# Side-chain changes in a nanobody designed against a DUF7683 domain

The site posed a problem of mixed chemistry: a binder had to cover exposed aromatic and aliphatic side chains while accommodating the acidic residues around them. This surface, formed by strands and loops, belonged to a DUF7683 domain-containing protein from an uncultured Campylobacterales bacterium. All structures were modeled, so every binding effect is a prediction rather than a measurement.

Target sequence: MIERYIDLFYKDDEKYNDLIVKQVKLPEVSTKELLEIFNTDDDDPDIIFVYKITVDQILEFKKHIDIDIDIDIDIDIYEYFLSCSSTE

Starting nanobody (VHH): QVQLVESGGGLVQAGGSLRLSCAASGSISSRNMMGWYRQAPGKERELVAAIYSPTGSTYYADSVKGRFTISRDNAKNTVYLQMNSLKPEDTAVYYCAAFDADYQEFYWGQGTQVTVSS

In silico complex, binder last:
């Protein structure tokens, strides 16, 4: 089972570039739903890898799902990445 | 530019173990994912295992869960695949891969042959 997240990192901060600020867990979504919104690599059909994403894509994703996700939107402070982990 | 060098492949009997290593050199963003693909003759390349640098989160293909373990040594910039309880169907060329999430670029190793005899 794959759990999906949006990872937040501080933008343009050499000191904190390696440190994840927060992972926001996404509701259960299909690969098809993710492909409608996010640009991914054809060599990664199950979307296992990590992708840099935009605020516009996050806002479009929020409209697509019925569940409000609590994510801090600030393009001056954060960079955002779509990530996942496999569960046991 | 990132260069990936694999080692540790070879011939082993079913039920045996091998450990693959992949050393990365050059500049890769800290937001990266490294892992292993494999390709058997006549089959498509498949992702076997991957590890996400910032969190250490892992992924495993269903066919290898419980048998293979991916790990990373950040100081050496090296990823390992411990392969236990090997089966003939694990026979393939194993490719190290790295994905730089900032630039969204894949890097590939040359591949190392793993052959599991019955």
């Amino acid at each position: 089972m794959i759990e999906r997240y949006i990872d937040l990192f501080y933008k343009d901060d050499e000191k904190y570039n390696d440190l994840i600020v927060k992972q926001v867990k996404l509701p259960e979504v299909s690969t098809k739903e993710l492909l409608e919104i996010f640009n991914t690599d054809d060599d990664d059909p199950d979307i296992i890898f990590v992708y840099k994403i935009t605020v516009d894509q996050i806002l479009e994703f929020k409209k697509h799902i019925d569940i409000d996700i609590d994510i801090d939107i600030d393009i001056d402070i954060y960079e955002y990445f779509l990530s996942c982990s496999s569960t046991e | 530019q990132v260069q990936l060098v694999e080692s540790g492949g070879g011939l082993v009997q079913a039920g045996g173990s091998l450990r693959l290593s992949c050393a990365a050199s050059g500049s890769i963003s800290s937001r990266n994912m490294m892992g292993w693909y494999r390709q058997a003759p006549g089959k498509e390349r498949e992702l076997v295992a991957a590890i996400y640098s910032p969190t250490g989160s892992t992924y495993y293909a269903d066919s290898v869960k419980g048998r293979f373990t991916i790990s990373r040594d950040n100081a050496k910039n090296t990823v390992y695949l411990q392969m236990n309880s090997l089966k003939p169907e694990d026979t393939a060329v194993y490719y190290c891969a790295a994905f730089d999430a900032d630039y969204q670029e894949f890097y590939w190793g040359q591949g190392t042959q793993v052959t599991v005899s019955s």

Residues are numbered sequentially along each chain, not by an antibody scheme, and all mutations were in the nanobody. Each mutant was built on and compared with the current lead, initially the starting design.

## 1. Y52V + F106S

Tyr52 in CDR2 hydrogen-bonded to the target's Asp7 and lay against its Val50 and Ser83. Phe106 in CDR3 covered target Asp41, Asp43 and Phe49. The predicted effect was neutral, and the starting design was retained. Val52 kept only the Val50 contact, while Ser106 had no stable partner. A new backbone hydrogen bond from nanobody Tyr60 to target Ser86 may have offset these losses.

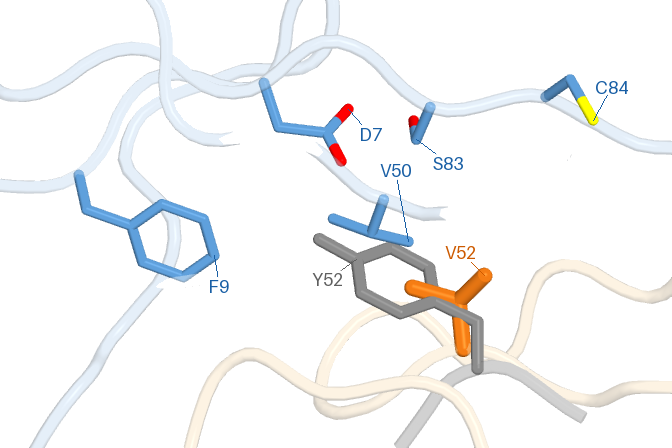
Y52V near target Asp7, Val50 and Ser83, with the old side chain in gray, the new one in orange and target residues in blue. Each close-up shows one of several predicted models, with close polar atoms joined by dashes; the text follows the consensus of the predictions, so the two can differ.

## 2. Y59M + F99W

Tyr59 in CDR2 rested on target Ile2 and Ile48, and Phe99 in CDR3 on target Phe49 and Tyr51. The score was essentially unchanged, and neither mutation was kept. Met59 extended its contacts to target Cys84, Ser85 and Ser86, and Trp99 added a hydrogen bond to the target's Val50 backbone. Losses elsewhere, including the framework Tyr37 bond to target Asp43, possibly canceled these gains.

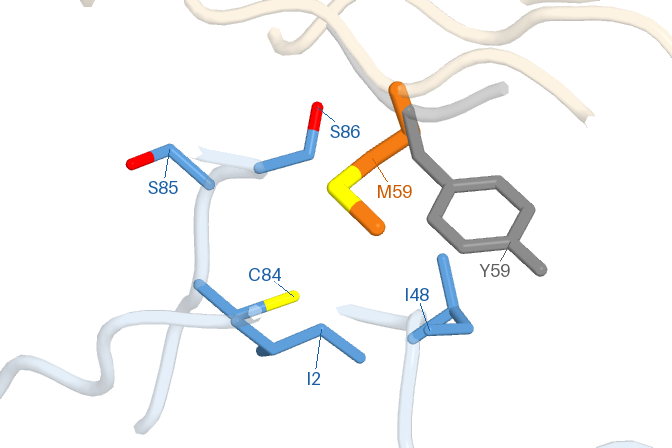
Y59M with target Ile2, Ile48, Cys84, Ser85 and Ser86.

## 3. A101P + E105T

In CDR3, Ala101 contacted target Val50 and Phe81, while Glu105 had no consistent partner. This mutant was predicted to bind more tightly and became the current lead. Pro101 added contact with target Tyr51 and a backbone-to-backbone hydrogen bond with target Lys52; Thr105 remained unengaged. Proline may have stiffened the loop, and losing glutamate may have eased repulsion from the acidic target, but the contributions were not separated.

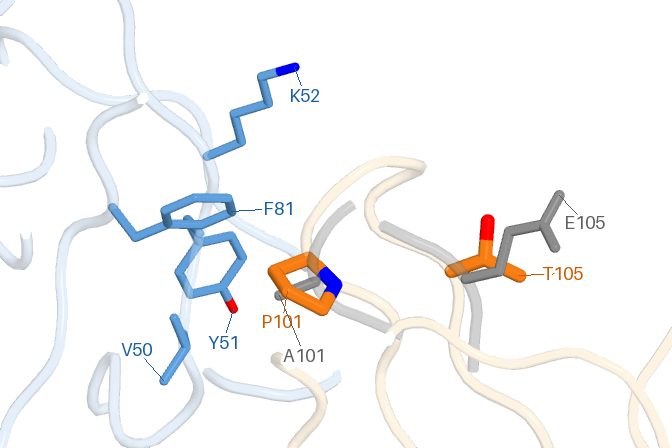
A101P + E105T with target Val50, Tyr51, Lys52 and Phe81.

## 4. Y52P + Y59I

Both CDR2 tyrosines were replaced: Tyr52, which met target Asp7, Val50 and Ser83, and Tyr59, which met target Ile2 and Ile48. The predicted effect was strongly negative, and the pair was discarded. No reliable binding arrangement emerged. Proline could have distorted the backbone, or isoleucine could have fitted poorly.

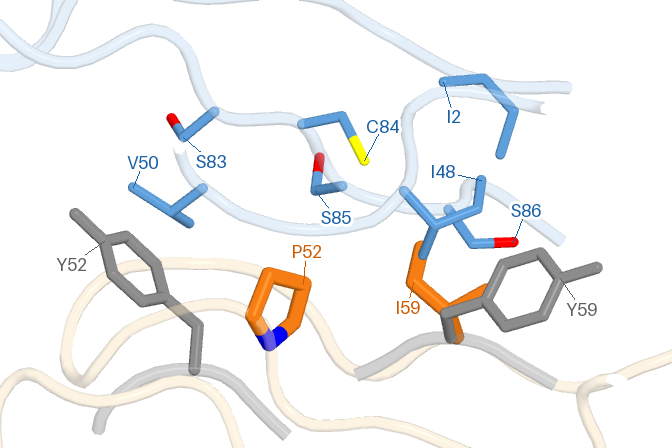
Y52P + Y59I laid onto the earlier design's pose, near target Ile2, Ile48, Val50 and Ser83.

## 5. M33F

Met33 in CDR1 lay against the target's Ile48 and Phe49. Phenylalanine here was expected to hurt badly and was not adopted. The complex could not be modeled with confidence, suggesting that a rigid ring was too bulky for the space a flexible methionine had occupied.

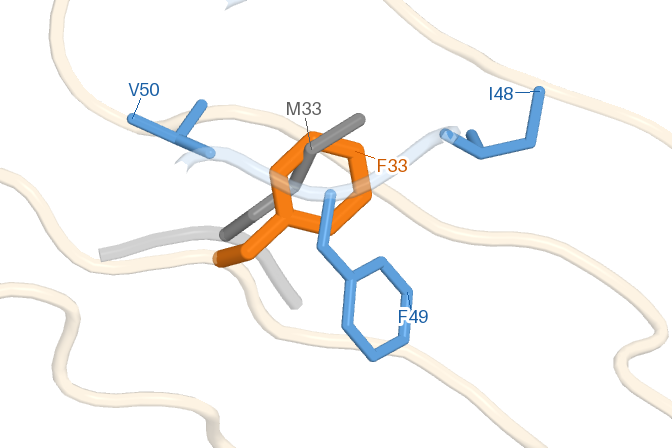
M33F with target Ile48, Phe49 and Val50.

## 6. A50I + Y52S

In CDR2, Ala50 only grazed target Phe49, while Tyr52 bonded to target Asp7 and contacted its Val50 and Ser83. The mutant was far inferior by the score, leaving the current lead in place. Its position on the target was uncertain. Crowding by isoleucine and loss of nonpolar surface at position 52 were both plausible causes.

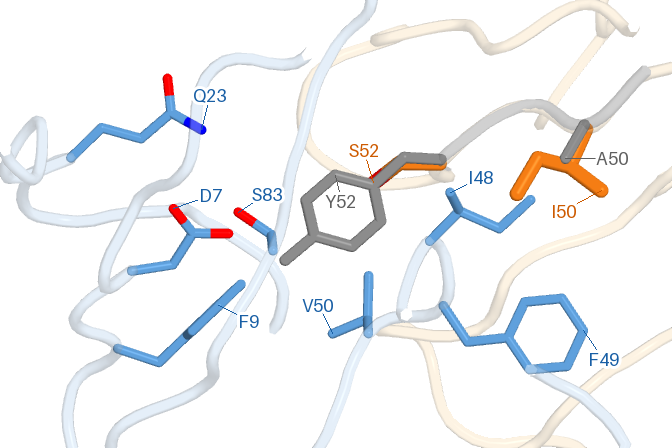
A50I + Y52S near target Asp7, Phe49, Val50 and Ser83.

## 7. Q104G

In the current lead, Gln104 of CDR3 hydrogen-bonded to the backbone of target Asn39 and leaned on target Tyr51. Removing the side chain made no appreciable difference to predicted binding, and glutamine stayed. Gly104 merely brushed target Asp41, so the glutamine contacts apparently offered little net benefit.

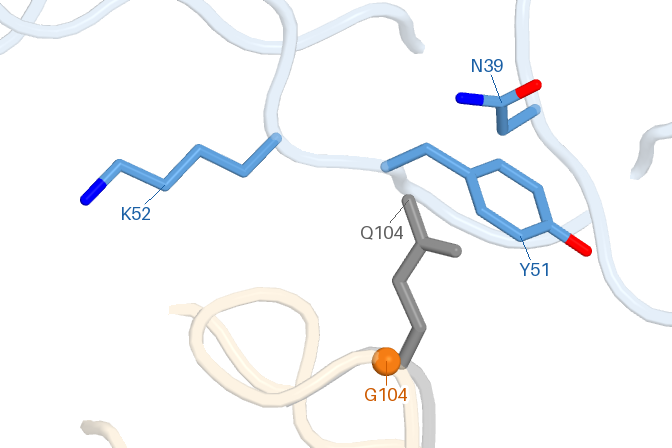
Q104G with target Asn39, Tyr51 and Lys52.

## 8. Y52T + T55I

Tyr52 engaged target Asp7, Val50 and Ser83, whereas its CDR2 neighbor Thr55 lay at the fringe of target Ile20 and Gln23. Much weaker binding was predicted, and the mutant was dropped. Thr52 traded the tyrosine contacts for a hydrogen bond to the target's Cys84 backbone, and Ile55 stayed peripheral. Lost contact with target Val50, which valine had preserved in mutant 1, may have mattered, although the second mutation confounded the comparison.

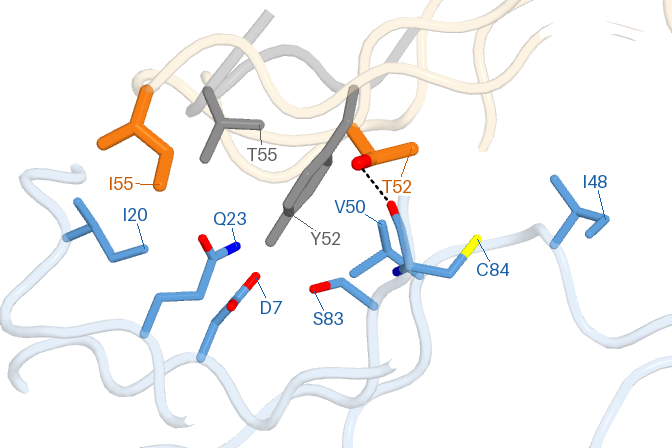
Y52T + T55I with target Asp7, Ile20, Gln23, Val50 and Cys84.

## 9. F106H

Phe106 spanned target Asp41, Asp43 and Phe49. The predicted effect of histidine was negative, so phenylalanine remained. His106 hydrogen-bonded to target Asp41 and still met Phe49, but no longer reached Asp43; nanobody Arg31 also lost a bond to the target's Tyr10 backbone. The new bond perhaps failed to repay the cost of partly burying a polar ring.

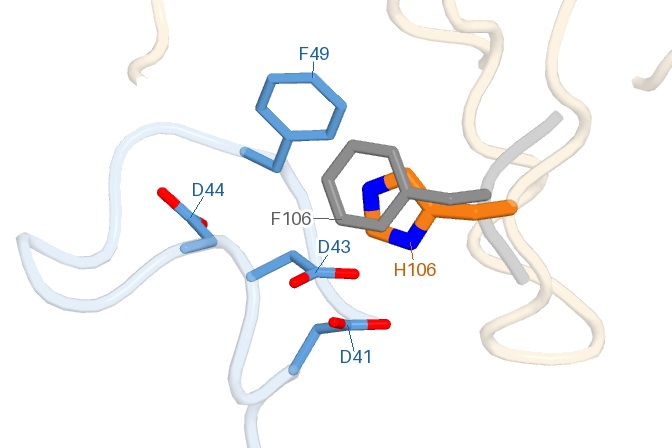
F106H with target Asp41, Asp43, Asp44 and Phe49.

## 10. M33T

Met33, the CDR1 residue against target Ile48 and Phe49, was changed to threonine. The mutant proved superior by the score and became the current lead. Thr33 retained only the Phe49 contact, while nanobody Thr55 and Ser57 settled against target Ile20 and Ser85, respectively. Some contacts vanished, including the bond from Tyr52 to target Asp7. Together with M33F, this suggested that position 33 suited a compact residue.

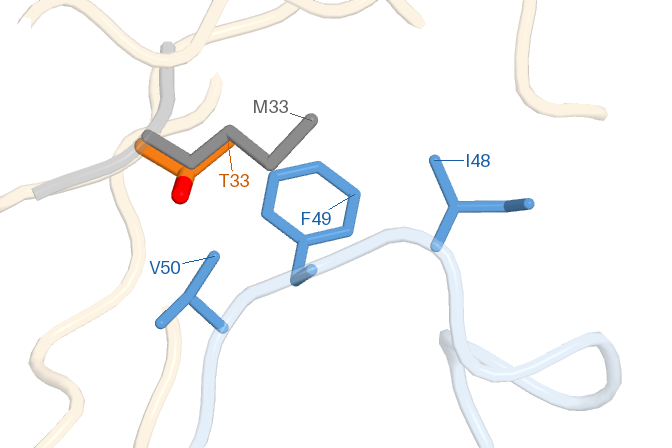
M33T with target Ile48, Phe49 and Val50.

## 11. S29K + S57Y

Ser29 in CDR1 had no persistent target contact, and Ser57 in CDR2 touched target Ser85. The pair was expected neither to help nor to hurt and was not carried forward. Lys29 just reached target Asn17, and Tyr57 spread across target Cys84, Ser85 and Ser86. Nanobody Thr55 and Tyr59 lost contact with target Ile20 and Ile2, respectively, so packing seemed redistributed rather than improved.

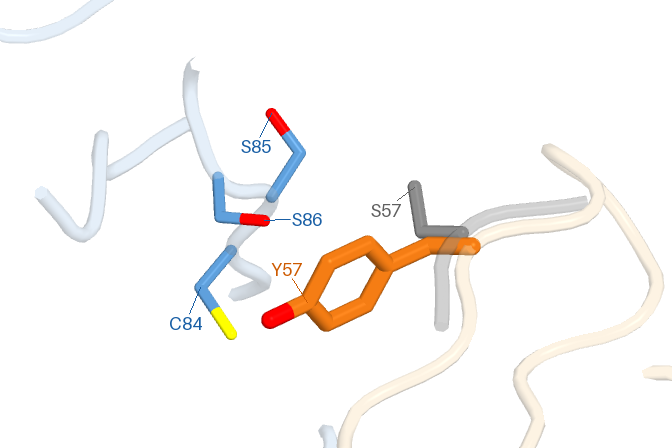
S57Y with target Cys84, Ser85 and Ser86.

## 12. Y59V + D102Q

Tyr59 covered target Ile2 and Ile48, and Asp102 in CDR3 formed a salt bridge with target Lys52. This mutant was predicted to bind far more weakly and was set aside. Val59 reached only Ile48, and Gln102 touched Lys52 without the charge pairing. Either loss could have contributed, though both mutants with a β-branched residue at position 59 had now fared very poorly.

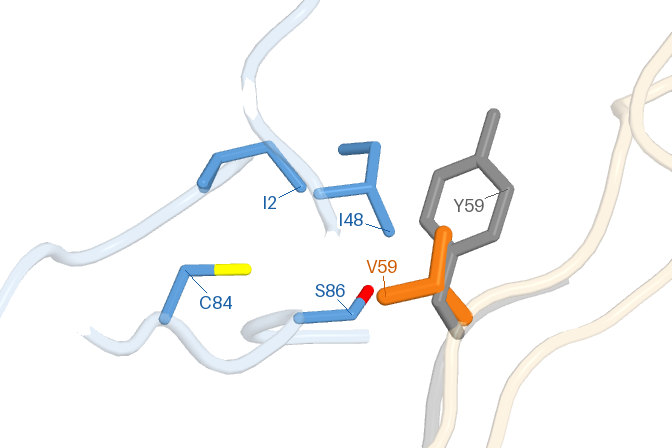
Y59V with target Ile2, Ile48, Cys84 and Ser86.

## 13. Y52G + Y59W

In the current lead, Tyr52 contacted target Val50, and Tyr59 target Ile2 and Ile48. The changes were expected to hurt and were not retained. Gly52 made no lasting contact, whereas Trp59 kept both isoleucines and added target Ser86. Nanobody Pro54 and Thr55 lost target Ile20, and Pro101 lost its bond to target Lys52, suggesting that the loops had shifted.

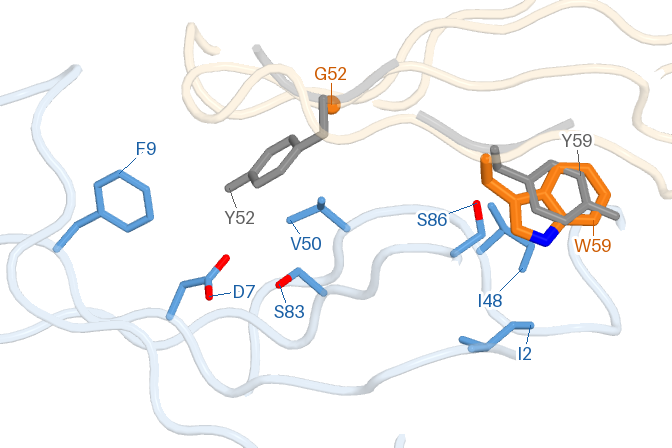
Y52G + Y59W with target Ile2, Ile48, Val50 and Ser86.

## 14. F106H

This mutation was revisited in the Thr33 background, where Phe106 touched target Asp41, Asp43, Asp44 and Phe49. It was inferior by the score here too, and the current lead stood. His106 again hydrogen-bonded to target Asp41, this time losing Asp44. The repeat suggested that a polar ring suited this spot less well, despite the nearby aspartates.

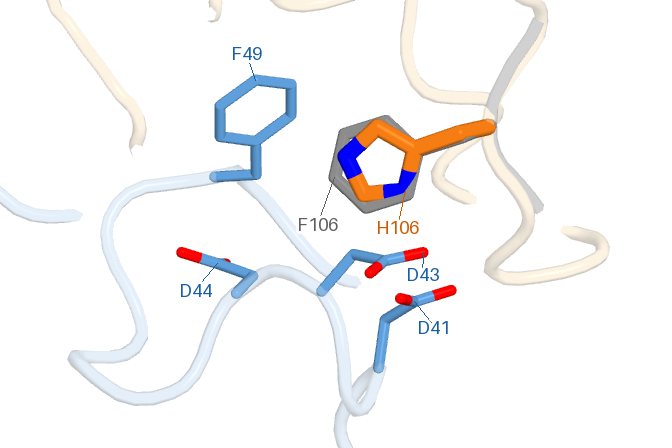
F106H with target Asp41, Asp43, Asp44 and Phe49.

## 15. Q104L

Gln104 now lay against target Tyr51 and hydrogen-bonded to the backbone of target Lys52. Predicted binding held level with leucine, which was not adopted. Leu104 kept the Tyr51 contact without the bond. As with glycine, the result implied that this side chain contributed little.

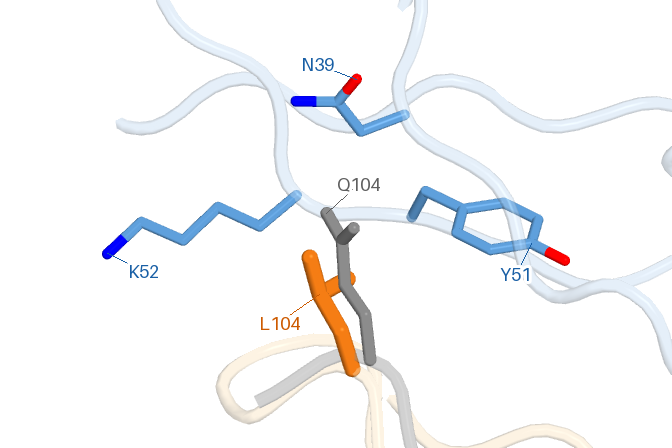
Q104L with target Asn39, Tyr51 and Lys52.

## 16. P54F

Pro54 in CDR2 nestled against target Phe9 and Ile20. Weaker binding was predicted for the mutant, so proline was kept. Phe54 preserved those contacts and added target Asp18 and Leu19. The broader contact did not explain the decline; proline may have been holding the loop in a useful shape.

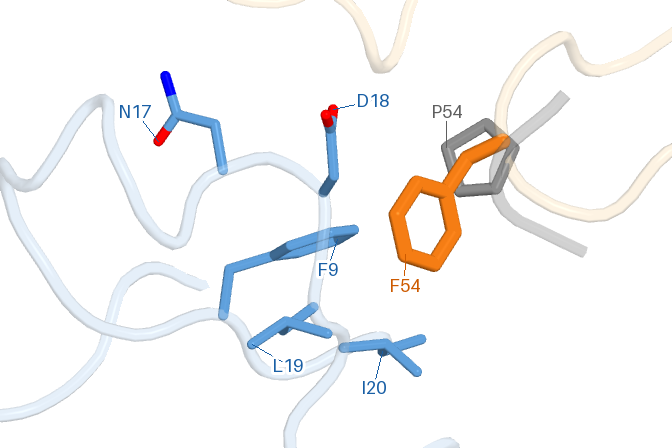
P54F with target Phe9, Asp18, Leu19 and Ile20.

## 17. S57N + D102Y

Ser57 touched target Ser85, and Asp102 paired with target Lys52. The predicted effect was negligible, and the current lead was unchanged. Asn57 added a hydrogen bond to the target's Cys84 backbone. Tyr102 lay against target Lys52, Glu79 and Phe81 and hydrogen-bonded to Glu79. The salt bridge thus appeared replaceable, at least when other contacts took its place.

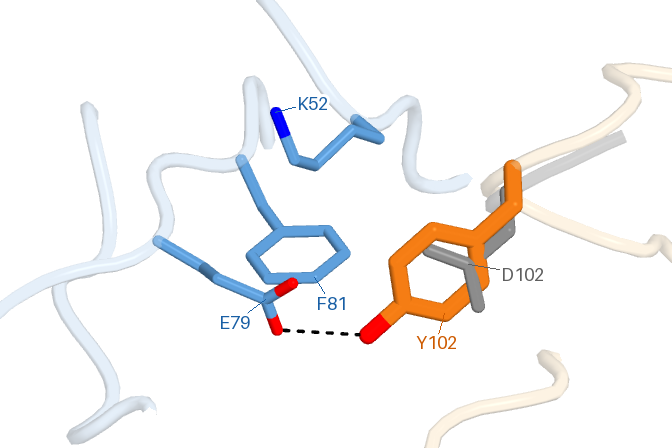
D102Y with target Lys52, Glu79 and Phe81.

## 18. F99G

Phe99 made broad contact with target Asp41, Phe49, Val50 and Tyr51. The predicted effect of removing its side chain was positive, and the mutant became the current lead. Gly99 only skimmed target Phe49, and the Asp102 salt bridge disappeared. However, nanobody Arg31 and Thr33 gained hydrogen bonds to the backbones of target Tyr10 and Val50, respectively, and Tyr52 regained target Asp7. Glycine may have let the loops seat better, although tryptophan's tolerance in mutant 2 argued against simple overcrowding.

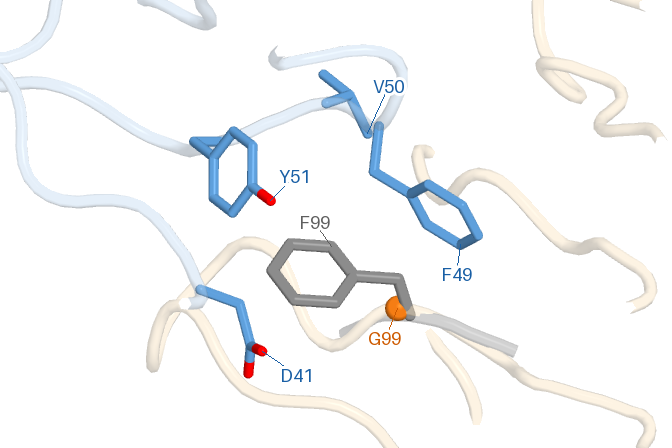
F99G with target Asp41, Phe49, Val50 and Tyr51.

## 19. T58V

Thr58 in CDR2 made only marginal contact with target Ser86. Valine left the score about the same and was not kept. Val58 was equally peripheral, suggesting that the threonine hydroxyl mattered little.

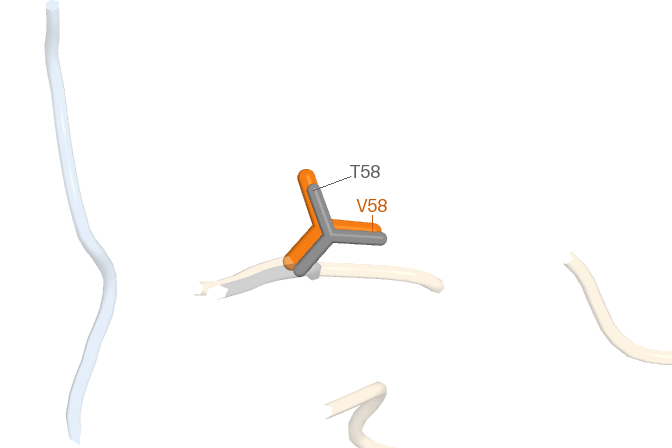
Close-up of T58V, with no target residue near enough to be drawn.

## The resulting design and what the target favored

Mutant 18 was the best design overall, carrying M33T, F99G, A101P and E105T. It was far superior to the starting design by the score, and its interface was predicted with confidence.

Final nanobody: QVQLVESGGGLVQAGGSLRLSCAASGSISSRNTMGWYRQAPGKERELVAAIYSPTGSTYYADSVKGRFTISRDNAKNTVYLQMNSLKPEDTAVYYCAAGDPDYQTFYWGQGTQVTVSS

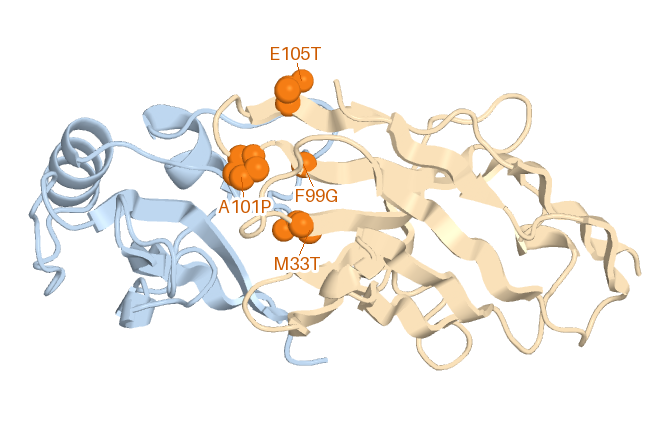
The whole final complex, with the target in pale blue, the nanobody in pale orange and side chains that differ from the start as orange spheres.

The predictions favored nonpolar coverage of the target's Ile48, Phe49, Val50, Tyr51 and Phe81. Nanobody Tyr37, Leu47 and Phe106 gathered around target Phe49, while Pro101, introduced together with Thr105, covered target Val50, Tyr51 and Phe81. Compact residues were preferred at nanobody positions 33 and 99, with Thr33 bonding to the target backbone.

Around this center, nanobody Arg31, never varied, lay against target Phe9 and Phe81 and paired its positive charge with target Glu79. In CDR2, the models favored keeping Tyr52 against target Val50 and Asp7, Pro54 against target Phe9 and Ile20, and Tyr59 across target Ile2 and Ile48. Valine at 52 and methionine at 59 were tolerated in double mutants, and nanobody positions 57, 58 and 104 appeared permissive.

The predictions disfavored phenylalanine at nanobody positions 33 and 54 and histidine at 106. On the less direct evidence of paired mutations, they also disfavored glycine, proline, serine or threonine at 52 and β-branched residues at 59. Overall, they favored side chains that fitted the nonpolar center, and extra contacts alone did not reliably improve predicted binding.